The target was ADP-ribosylation factor 6, a small GTPase involved in membrane trafficking. The site centered on a beta strand and the hydrophobic side chains around it. All structures and outcomes here were computed rather than measured, so experiments might tell a different story.

The target's sequence was: MGKMFSKIFGNKEMRILMRGLDAAGKTTILYKLKLGQSVTTIPTVGFNVETVTYKNVKFNVWDVGGQDKIRPLWRHYYTGTQGLIFVVDCPDRDRIDEARQELHRIINDREMRDAIILIFANKQDLPDAMKPHEIQEKLGLTRIRDRNWYVQPSCAASGDGLYEGLTWLTSNYKS

The starting design, a 64-residue minibinder, was: MNVEDVTQVLVRILRKYNVEVSEELIEELRQIFEVFKDMESELIFEFTDKQGRTIIVEVEIHPQ

The two are predicted to dock like this:
Amino acid sequence: MGKMFSKIFGNKEMRILMRGLDAAGKTTILYKLKLGQSVTTIPTVGFNVETVTYKNVKFNVWDVGGQDKIRPLWRHYYTGTQGLIFVVDCPDRDRIDEARQELHRIINDREMRDAIILIFANKQDLPDAMKPHEIQEKLGLTRIRDRNWYVQPSCAASGDGLYEGLTWLTSNYKS
Amino acid sequence: MNVEDVTQVLVRILRKYNVEVSEELIEELRQIFEVFKDMESELIFEFTDKQGRTIIVEVEIHPQ
């Protein structure tokens, strides 16, 4: 049984957490591979609002409510995570220090200690965007010596860099 | 799996639940689905609606 599922998944098991896709909104992405039957991992503090199915893809929608009810879920998202995607709004120099604090809070959680770190240095098409080297410096990445990290420049208007960054992630995570 | 169709299904869900959907977000979602389109996977997205309420969308991909 386990070896058959390994063939189906191509011997890959990835759990990915993504933060900071958009300054106006938050998107957290946690990719989990499940062995055998699917098991719901969402805590009971929220309840399923809707399930939408399109061909072989199923969308389960949950209304969790206020932000205080989401905090136990954050720990749940971290468990078994093999990769972190952290998106930086590179023109927004006023919030880069906040981004640094959030990044270090996440990567210093014990459940995240084995995760590799992909930084999207986003909005590189804009004239005031901090360059990848500046992002590396301001996020304090050069002080991280025991973690595999990579800064991928990306352009919000074209989507450039996303595929390359995600390919680095899937090629470099610890299996 | 048709990545554009799946992306648009998710976008429709987000708009139904009062989540602002930028063109940047749509393209990022499209690229994520392109990476995972042939993988048996479970993707968990956390969104915040305009009122600060949290919406979780779990996407199960079962390739043919």
């Amino acid at each position: 049984m386990g070896k058959m599922f390994s063939k189906i998944f191509g011997n890959k098991e990835m759990r990915i957490l993504m933060r900071g896709l958009d300054a106006a909104g938050k998107t957290t992405i946690l990719y989990k591979l499940k062995l055998g039957q699917s098991v719901t991992t969402i805590p009971t503090v929220g309840f399923n609002v809707e399930t939408v199915t399109y061909k072989n893809v199923k969308f389960n929608v949950w209304d969790v409510g206020g932000q205080d009810k989401i905090r136990p879920l954050w720990r749940h998202y971290y468990t078994g995570t093999q990769g972190l995607i952290f998106v930086v709004d590179c023109p927004d120099r006023d919030r880069i220090d906040e981004a640094r604090q959030e990044l270090h809070r996440i990567i210093n959680d014990r459940e995240m200690r084995d995760a590799i770190i992909l930084i999207f240095a986003n909005k590189q098409d804009l004239p005031d965007a901090m360059k990848p080297h500046e992002i590396q410096e301001k996020l304090g990445l050069t002080r991280i010596r025991d973690r595999n990290w990579y800064v991928q420049p990306s352009c919000a208007a074209s989507g450039d860099g996303l595929y390359e960054g995600l390919t680095w992630l899937t090629s470099n995570y610890k299996s | 799996m048709n990545v554009e169709d799946v992306t648009q299904v998710l976008v429709r869900i987000l708009r139904k639940y009062n989540v602002e959907v930028s063109e940047e977000l749509i393209e990022e979602l499209r690229q994520i689905f392109e990476v995972f389109k042939d993988m048996e996977s479970e993707l968990i997205f956390e969104f915040t609606d305009k009122q600060g309420r949290t919406i979780i969308v779990e996407v199960e991909i079962h390739p043919q």

The binder's second strand paired with the target from Lys58 to Gly65, while its first helix covered target Tyr54, Phe59 and Val61. Each variant changed the binder's running best and was compared with it.

We began with E40K, which left predicted binding about the same. In this binder loop, glutamate had only grazed target Leu33, and lysine grazed Leu33 and Lys34. Neither charge had a firm partner, and the starting design stayed.

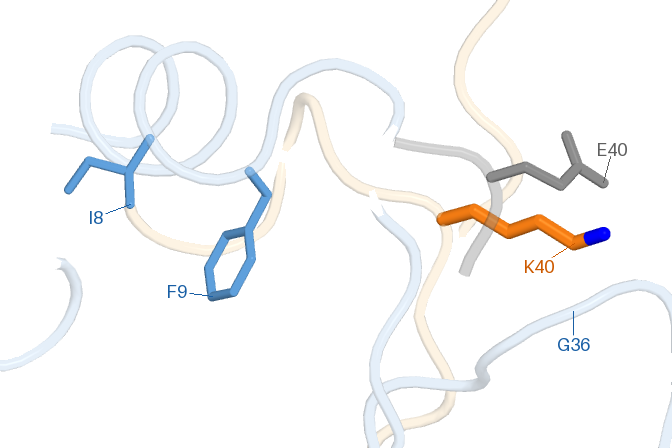
E40K near target Ile8, Phe9 and Gly36, with the old side chain gray, the new one orange and target residues blue. The close-ups each come from a single predicted structure, whose polar contacts are dashed; the discussion ignores those that don't recur across predictions.

E20N was computed to be neutral. This loop position made no lasting contact with the target as either glutamate or asparagine, and the change was not kept.

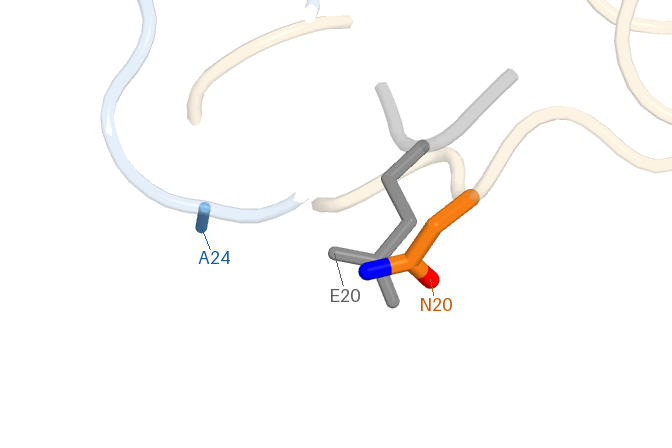
E20N beside target Ala24.

E42Q brought no clear predicted gain or loss and was set aside. On the binder's first strand, glutamate had brushed target Tyr31, Lys32 and Val39, and glutamine sat just as loosely near Lys32, Val39 and Thr40. Removing the charge alone apparently did little.

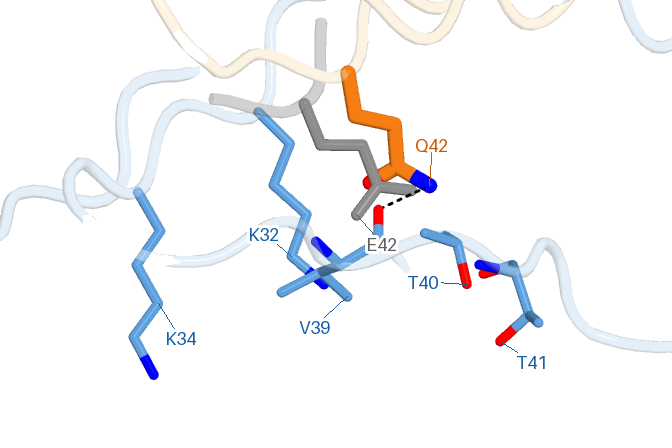
E42Q with target Lys32, Val39 and Thr40.

With T54F, predicted binding was stronger. This second-strand position kept its backbone hydrogen bonds to target Val64 and Gly65. Threonine had rested against Val64 and Ile70, whereas phenylalanine reached across Gly66, Gln67 and Ile70. A broad ring probably suited the backbone exposed at a glycine. This became the running best.

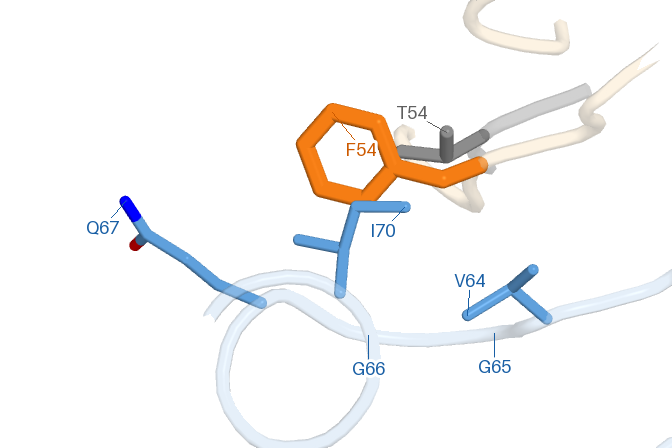
T54F with target Val64, Gly65, Gly66, Gln67 and Ile70.

I32M made little difference to predicted binding. In the binder's second helix, isoleucine had no consistent partner at this stage, while methionine reached target Met18 and Ile29. The added contact brought no evident benefit, so isoleucine stayed.

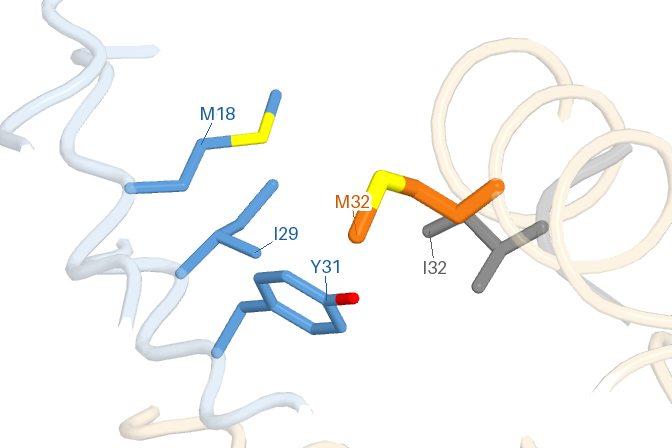
I32M with target Met18, Ile29 and Tyr31.

R53K/F54L was computed to be unfavorable and was dropped. Lysine preserved arginine's salt bridge to target Asp63 but lost its contact with Gly65. Next door on the second strand, leucine still touched target Gln67 and Ile70, but Gly66 and the backbone bonds to Val64 and Gly65 were lost. The strand pairing seemed to fray, though either change could have been responsible.

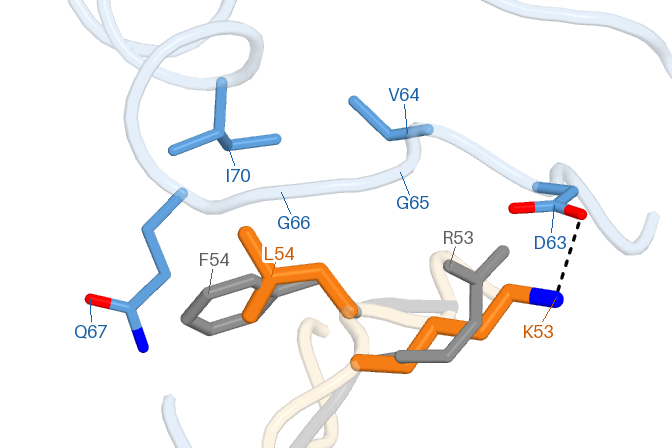
R53K/F54L with target Asp63 through Gln67 and Ile70.

I55D produced a large predicted loss. Isoleucine, on the second strand, had lain against target Asp63, and with aspartate no reliable complex was modelled. Two neighboring negative charges may have repelled, and aspartate is also a poor strand former. Isoleucine was retained.

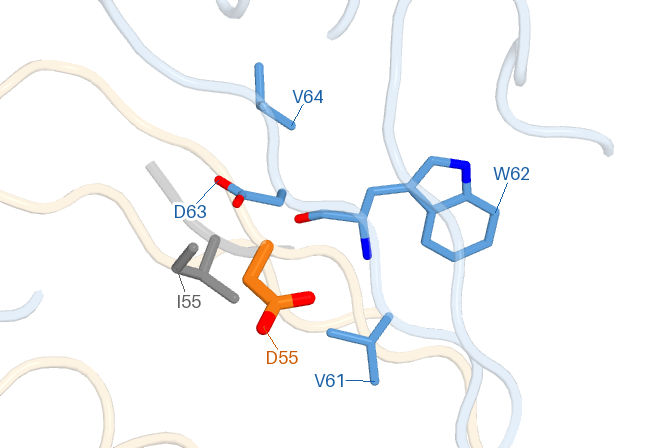
I55D, laid onto the earlier design's pose, with target Val61 through Val64.

For V35M, predicted binding was essentially unchanged. Valine and methionine both reached from the second helix to target Met1 and Phe5, so the longer side chain found no new partner. It was not adopted.

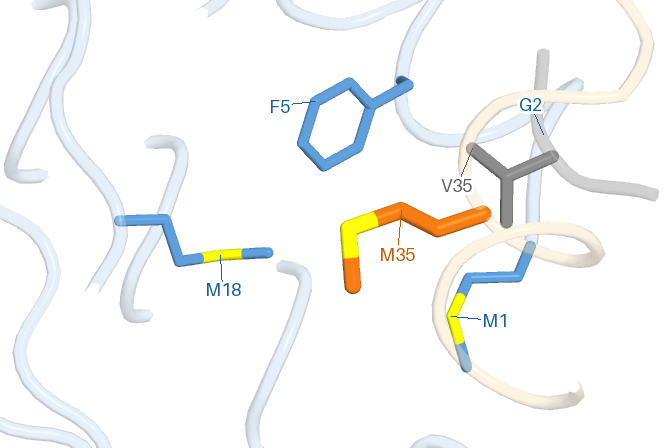
V35M with target Met1, Gly2, Phe5 and Met18.

E28L/E42I was predicted to stabilize the complex. In the second helix, Glu28 had lacked a stable contact, but leucine settled against target Met18 and Leu162. On the first strand, isoleucine replaced a loosely placed glutamate, meeting target Glu13 and Lys32 and forming a backbone hydrogen bond with the latter. The second helix also gained contacts with target Ala156, Ala157 and Gly159. Hydrophobic burial and isoleucine's preference for strands could both have helped, but neither change was tried alone. Both were carried forward.

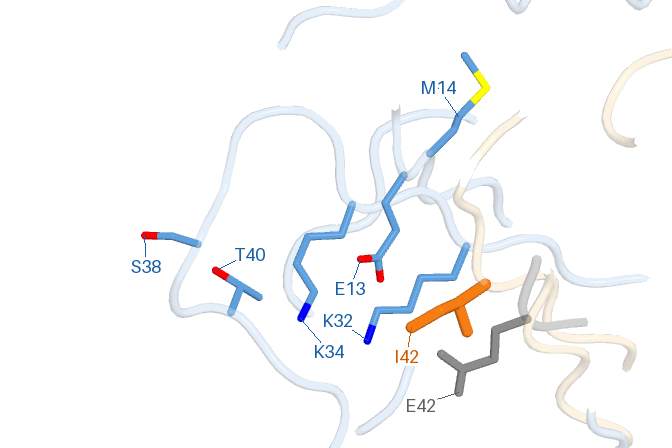
E42I with target Glu13, Met14, Lys32 and Lys34.

D5E/I42E gave a predicted loss and was discarded. In the first helix, Glu5 kept aspartate's hydrogen bond to target Tyr54 and added a salt bridge to Lys55. Restoring glutamate at binder position 42, however, gave up the contacts with target Glu13 and Lys32, backbone bond included. That reversal was the likelier cause, although it was not isolated.

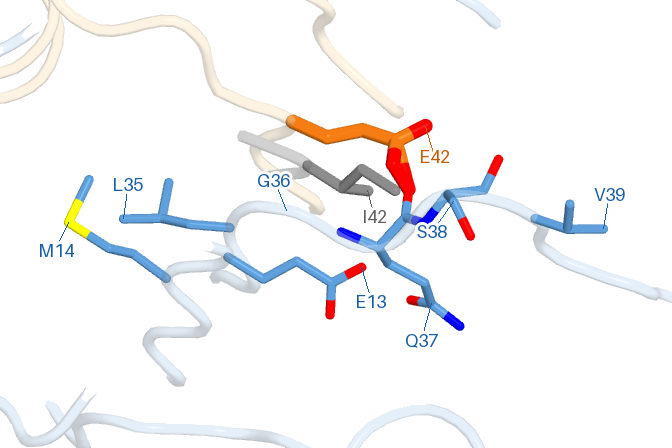
I42E with target Glu13, Met14, Gln37 and Val39.

S41V was predicted to destabilize the complex greatly, and serine stayed. On the first strand, serine had lightly touched target Glu13, Met14, Lys32 and Leu33. Valine pressed against Met14, but the binder shifted, and its Arg53 lost the salt bridge to target Asp63. There may have been too little room for a branched side chain.

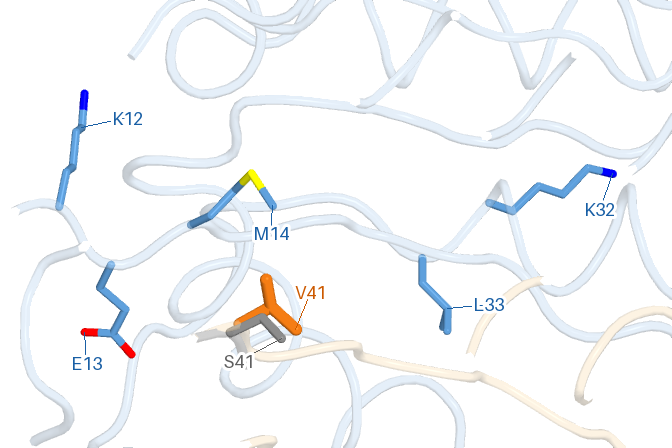
S41V with target Glu13, Met14, Lys32 and Leu33.

T48I was computed to be favorable and became the running best. Threonine, on the first strand, had hydrogen-bonded to the backbone of target Lys26, while isoleucine merely skimmed Thr27 and Thr28, so local contacts did not explain the gain. The binder also moved, losing contact with target Ile70. Its Leu25 now met target Leu21, and its Ile42 and Leu43 engaged target Ile16. Giving up the hydrogen bond perhaps allowed a better overall fit.

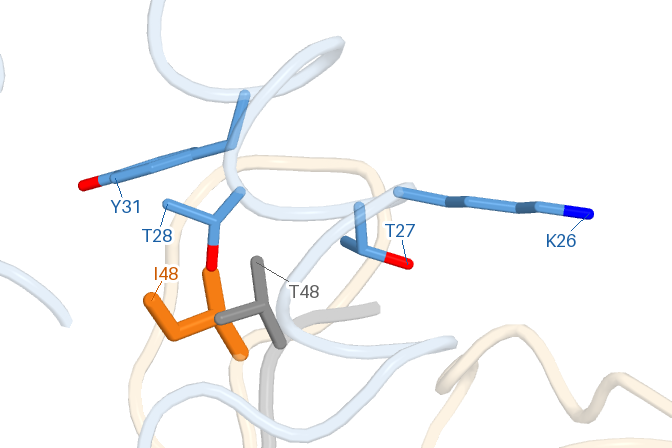
T48I with target Lys26, Thr27, Thr28 and Tyr31.

With E20Q/E46R, predicted binding was far weaker, and neither change was kept. No convincing pose emerged. The binder's loop residue Glu20 had been only marginally near target Ala23 and Thr27, but its first-strand Glu46 had formed a salt bridge with target Arg19. Setting arginine against arginine was the more plausible problem, especially as removing the charge at position 20 had earlier been tolerated.

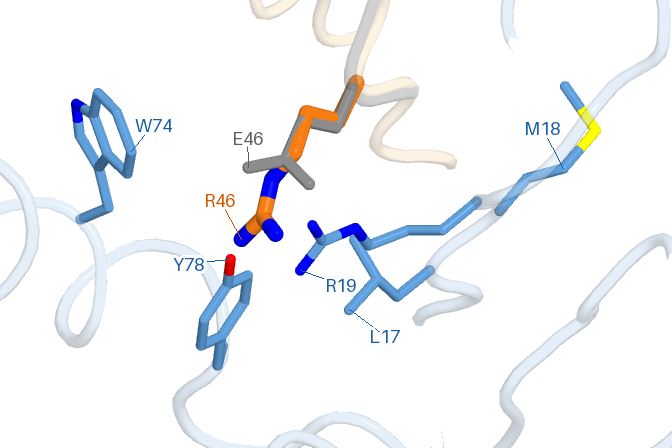
E46R, laid onto the earlier design's pose, with target Met18, Arg19 and Trp74.

V59T was computed to be strongly unfavorable and was rejected. Valine, on the second strand, had packed against target Phe59, and threonine yielded no dependable pose. The two are nearly the same shape, which suggested that a hydroxyl was costly in this hydrophobic spot.

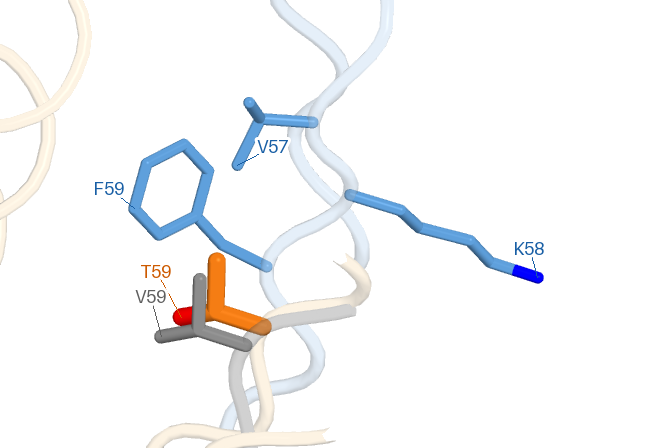
V59T, laid onto the earlier design's pose, with target Val57, Lys58 and Phe59.

E40L led to a large predicted loss and was not retained. The loop glutamate had hovered near target Asn11 through Met14. Leucine leaned on Glu13, while binder Ser41 lost its contact with Met14. Since lysine had been tolerated earlier, this loop may prefer polar residues, but the contacts did not account for the size of the effect.

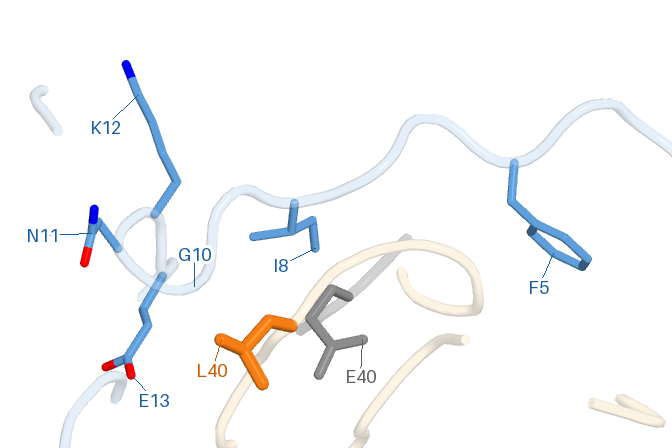
E40L with target Asn11, Lys12 and Glu13.

M39Q weakened predicted binding, so methionine remained. From the same loop, methionine had rested on target Thr170, which glutamine scarcely reached. A polar amide was probably a poorer partner for that helix surface.

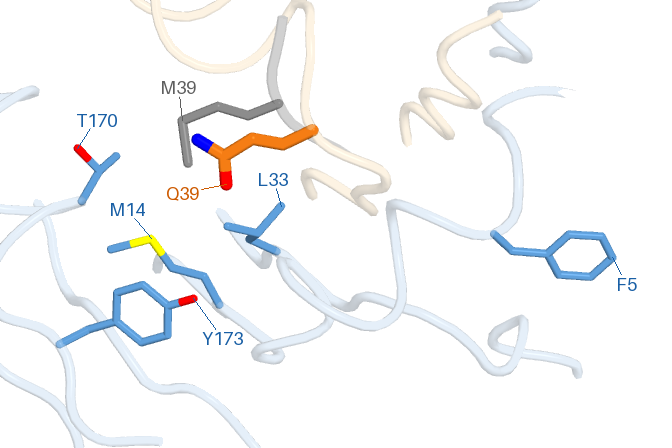
M39Q with target Met14, Thr170 and Tyr173.

V35L was predicted to destabilize the complex markedly and was dropped. By now, this second-helix valine sat against target Tyr163 and Leu166. Leucine kept only Leu166, and the binder shifted, pulling its Ile32 off target Leu166 and its Phe36 off target Thr170. Methionine had been tolerated when the position faced other residues, so the newer pose apparently left less room.

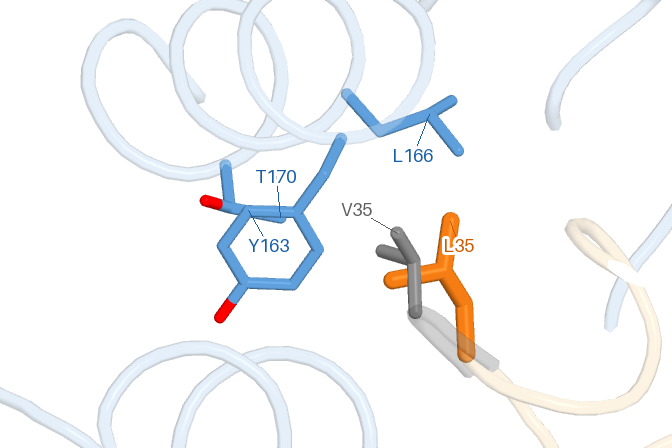
V35L with target Tyr163, Leu166 and Thr170.

E46R/E60Q brought a large predicted loss and was discarded, with no trustworthy pose to inspect. Binder Glu60, on the second strand, had contacted target Lys58 and hydrogen-bonded to Asn60, while Glu46 had paired with target Arg19. Both variants containing E46R fared similarly, pointing toward charge repulsion, although that change was never tested alone.

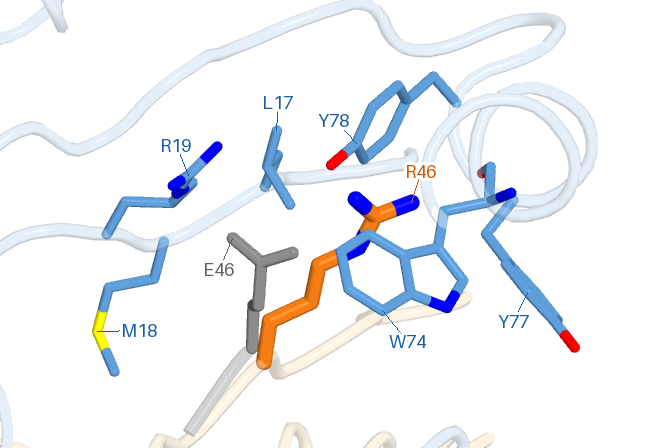
E46R, laid onto the earlier design's pose, with target Arg19, Trp74, Tyr77 and Tyr78.

The best design overall combined E28L, E42I, T48I and T54F. Its modelled interface was confident, and its predicted binding was far stronger than the starting design's.

Its sequence was: MNVEDVTQVLVRILRKYNVEVSEELIELLRQIFEVFKDMESILIFEFIDKQGRFIIVEVEIHPQ

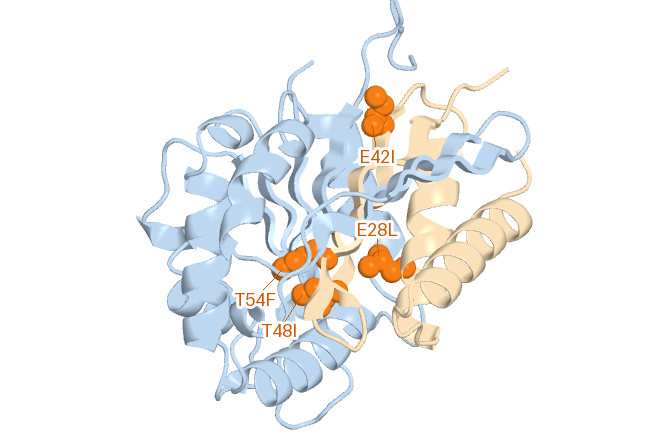
The final complex, with the target pale blue, the binder pale orange and side chains that differ from the start as orange spheres.

So what did this target want? The predictions favored backbone pairing along two stretches, binder positions 54 to 62 with target Asn56 to Gly65, and binder positions 42 and 44 with target Met14 to Met18. On those strands, they favored an aromatic ring at 54 near target Gly66 and Trp74, isoleucine at 42, 48 and 55, and valine at 59, which joined the first helix in covering target Phe59. Small serine suited position 41, and the likely best charge at 46 was negative, opposite target Arg19.

On the binder's second helix and following loop, the predictions favored fitted hydrophobic side chains: leucine at 28 against target Met18 and Leu162, compact valine at 35 against Tyr163 and Leu166, and methionine at 39 against Thr170. They argued against an acid at 55, polar replacements at 39 and 59, leucine at 40, extra bulk at 35 or 41 in the later poses, and probably a positive charge facing target Arg19.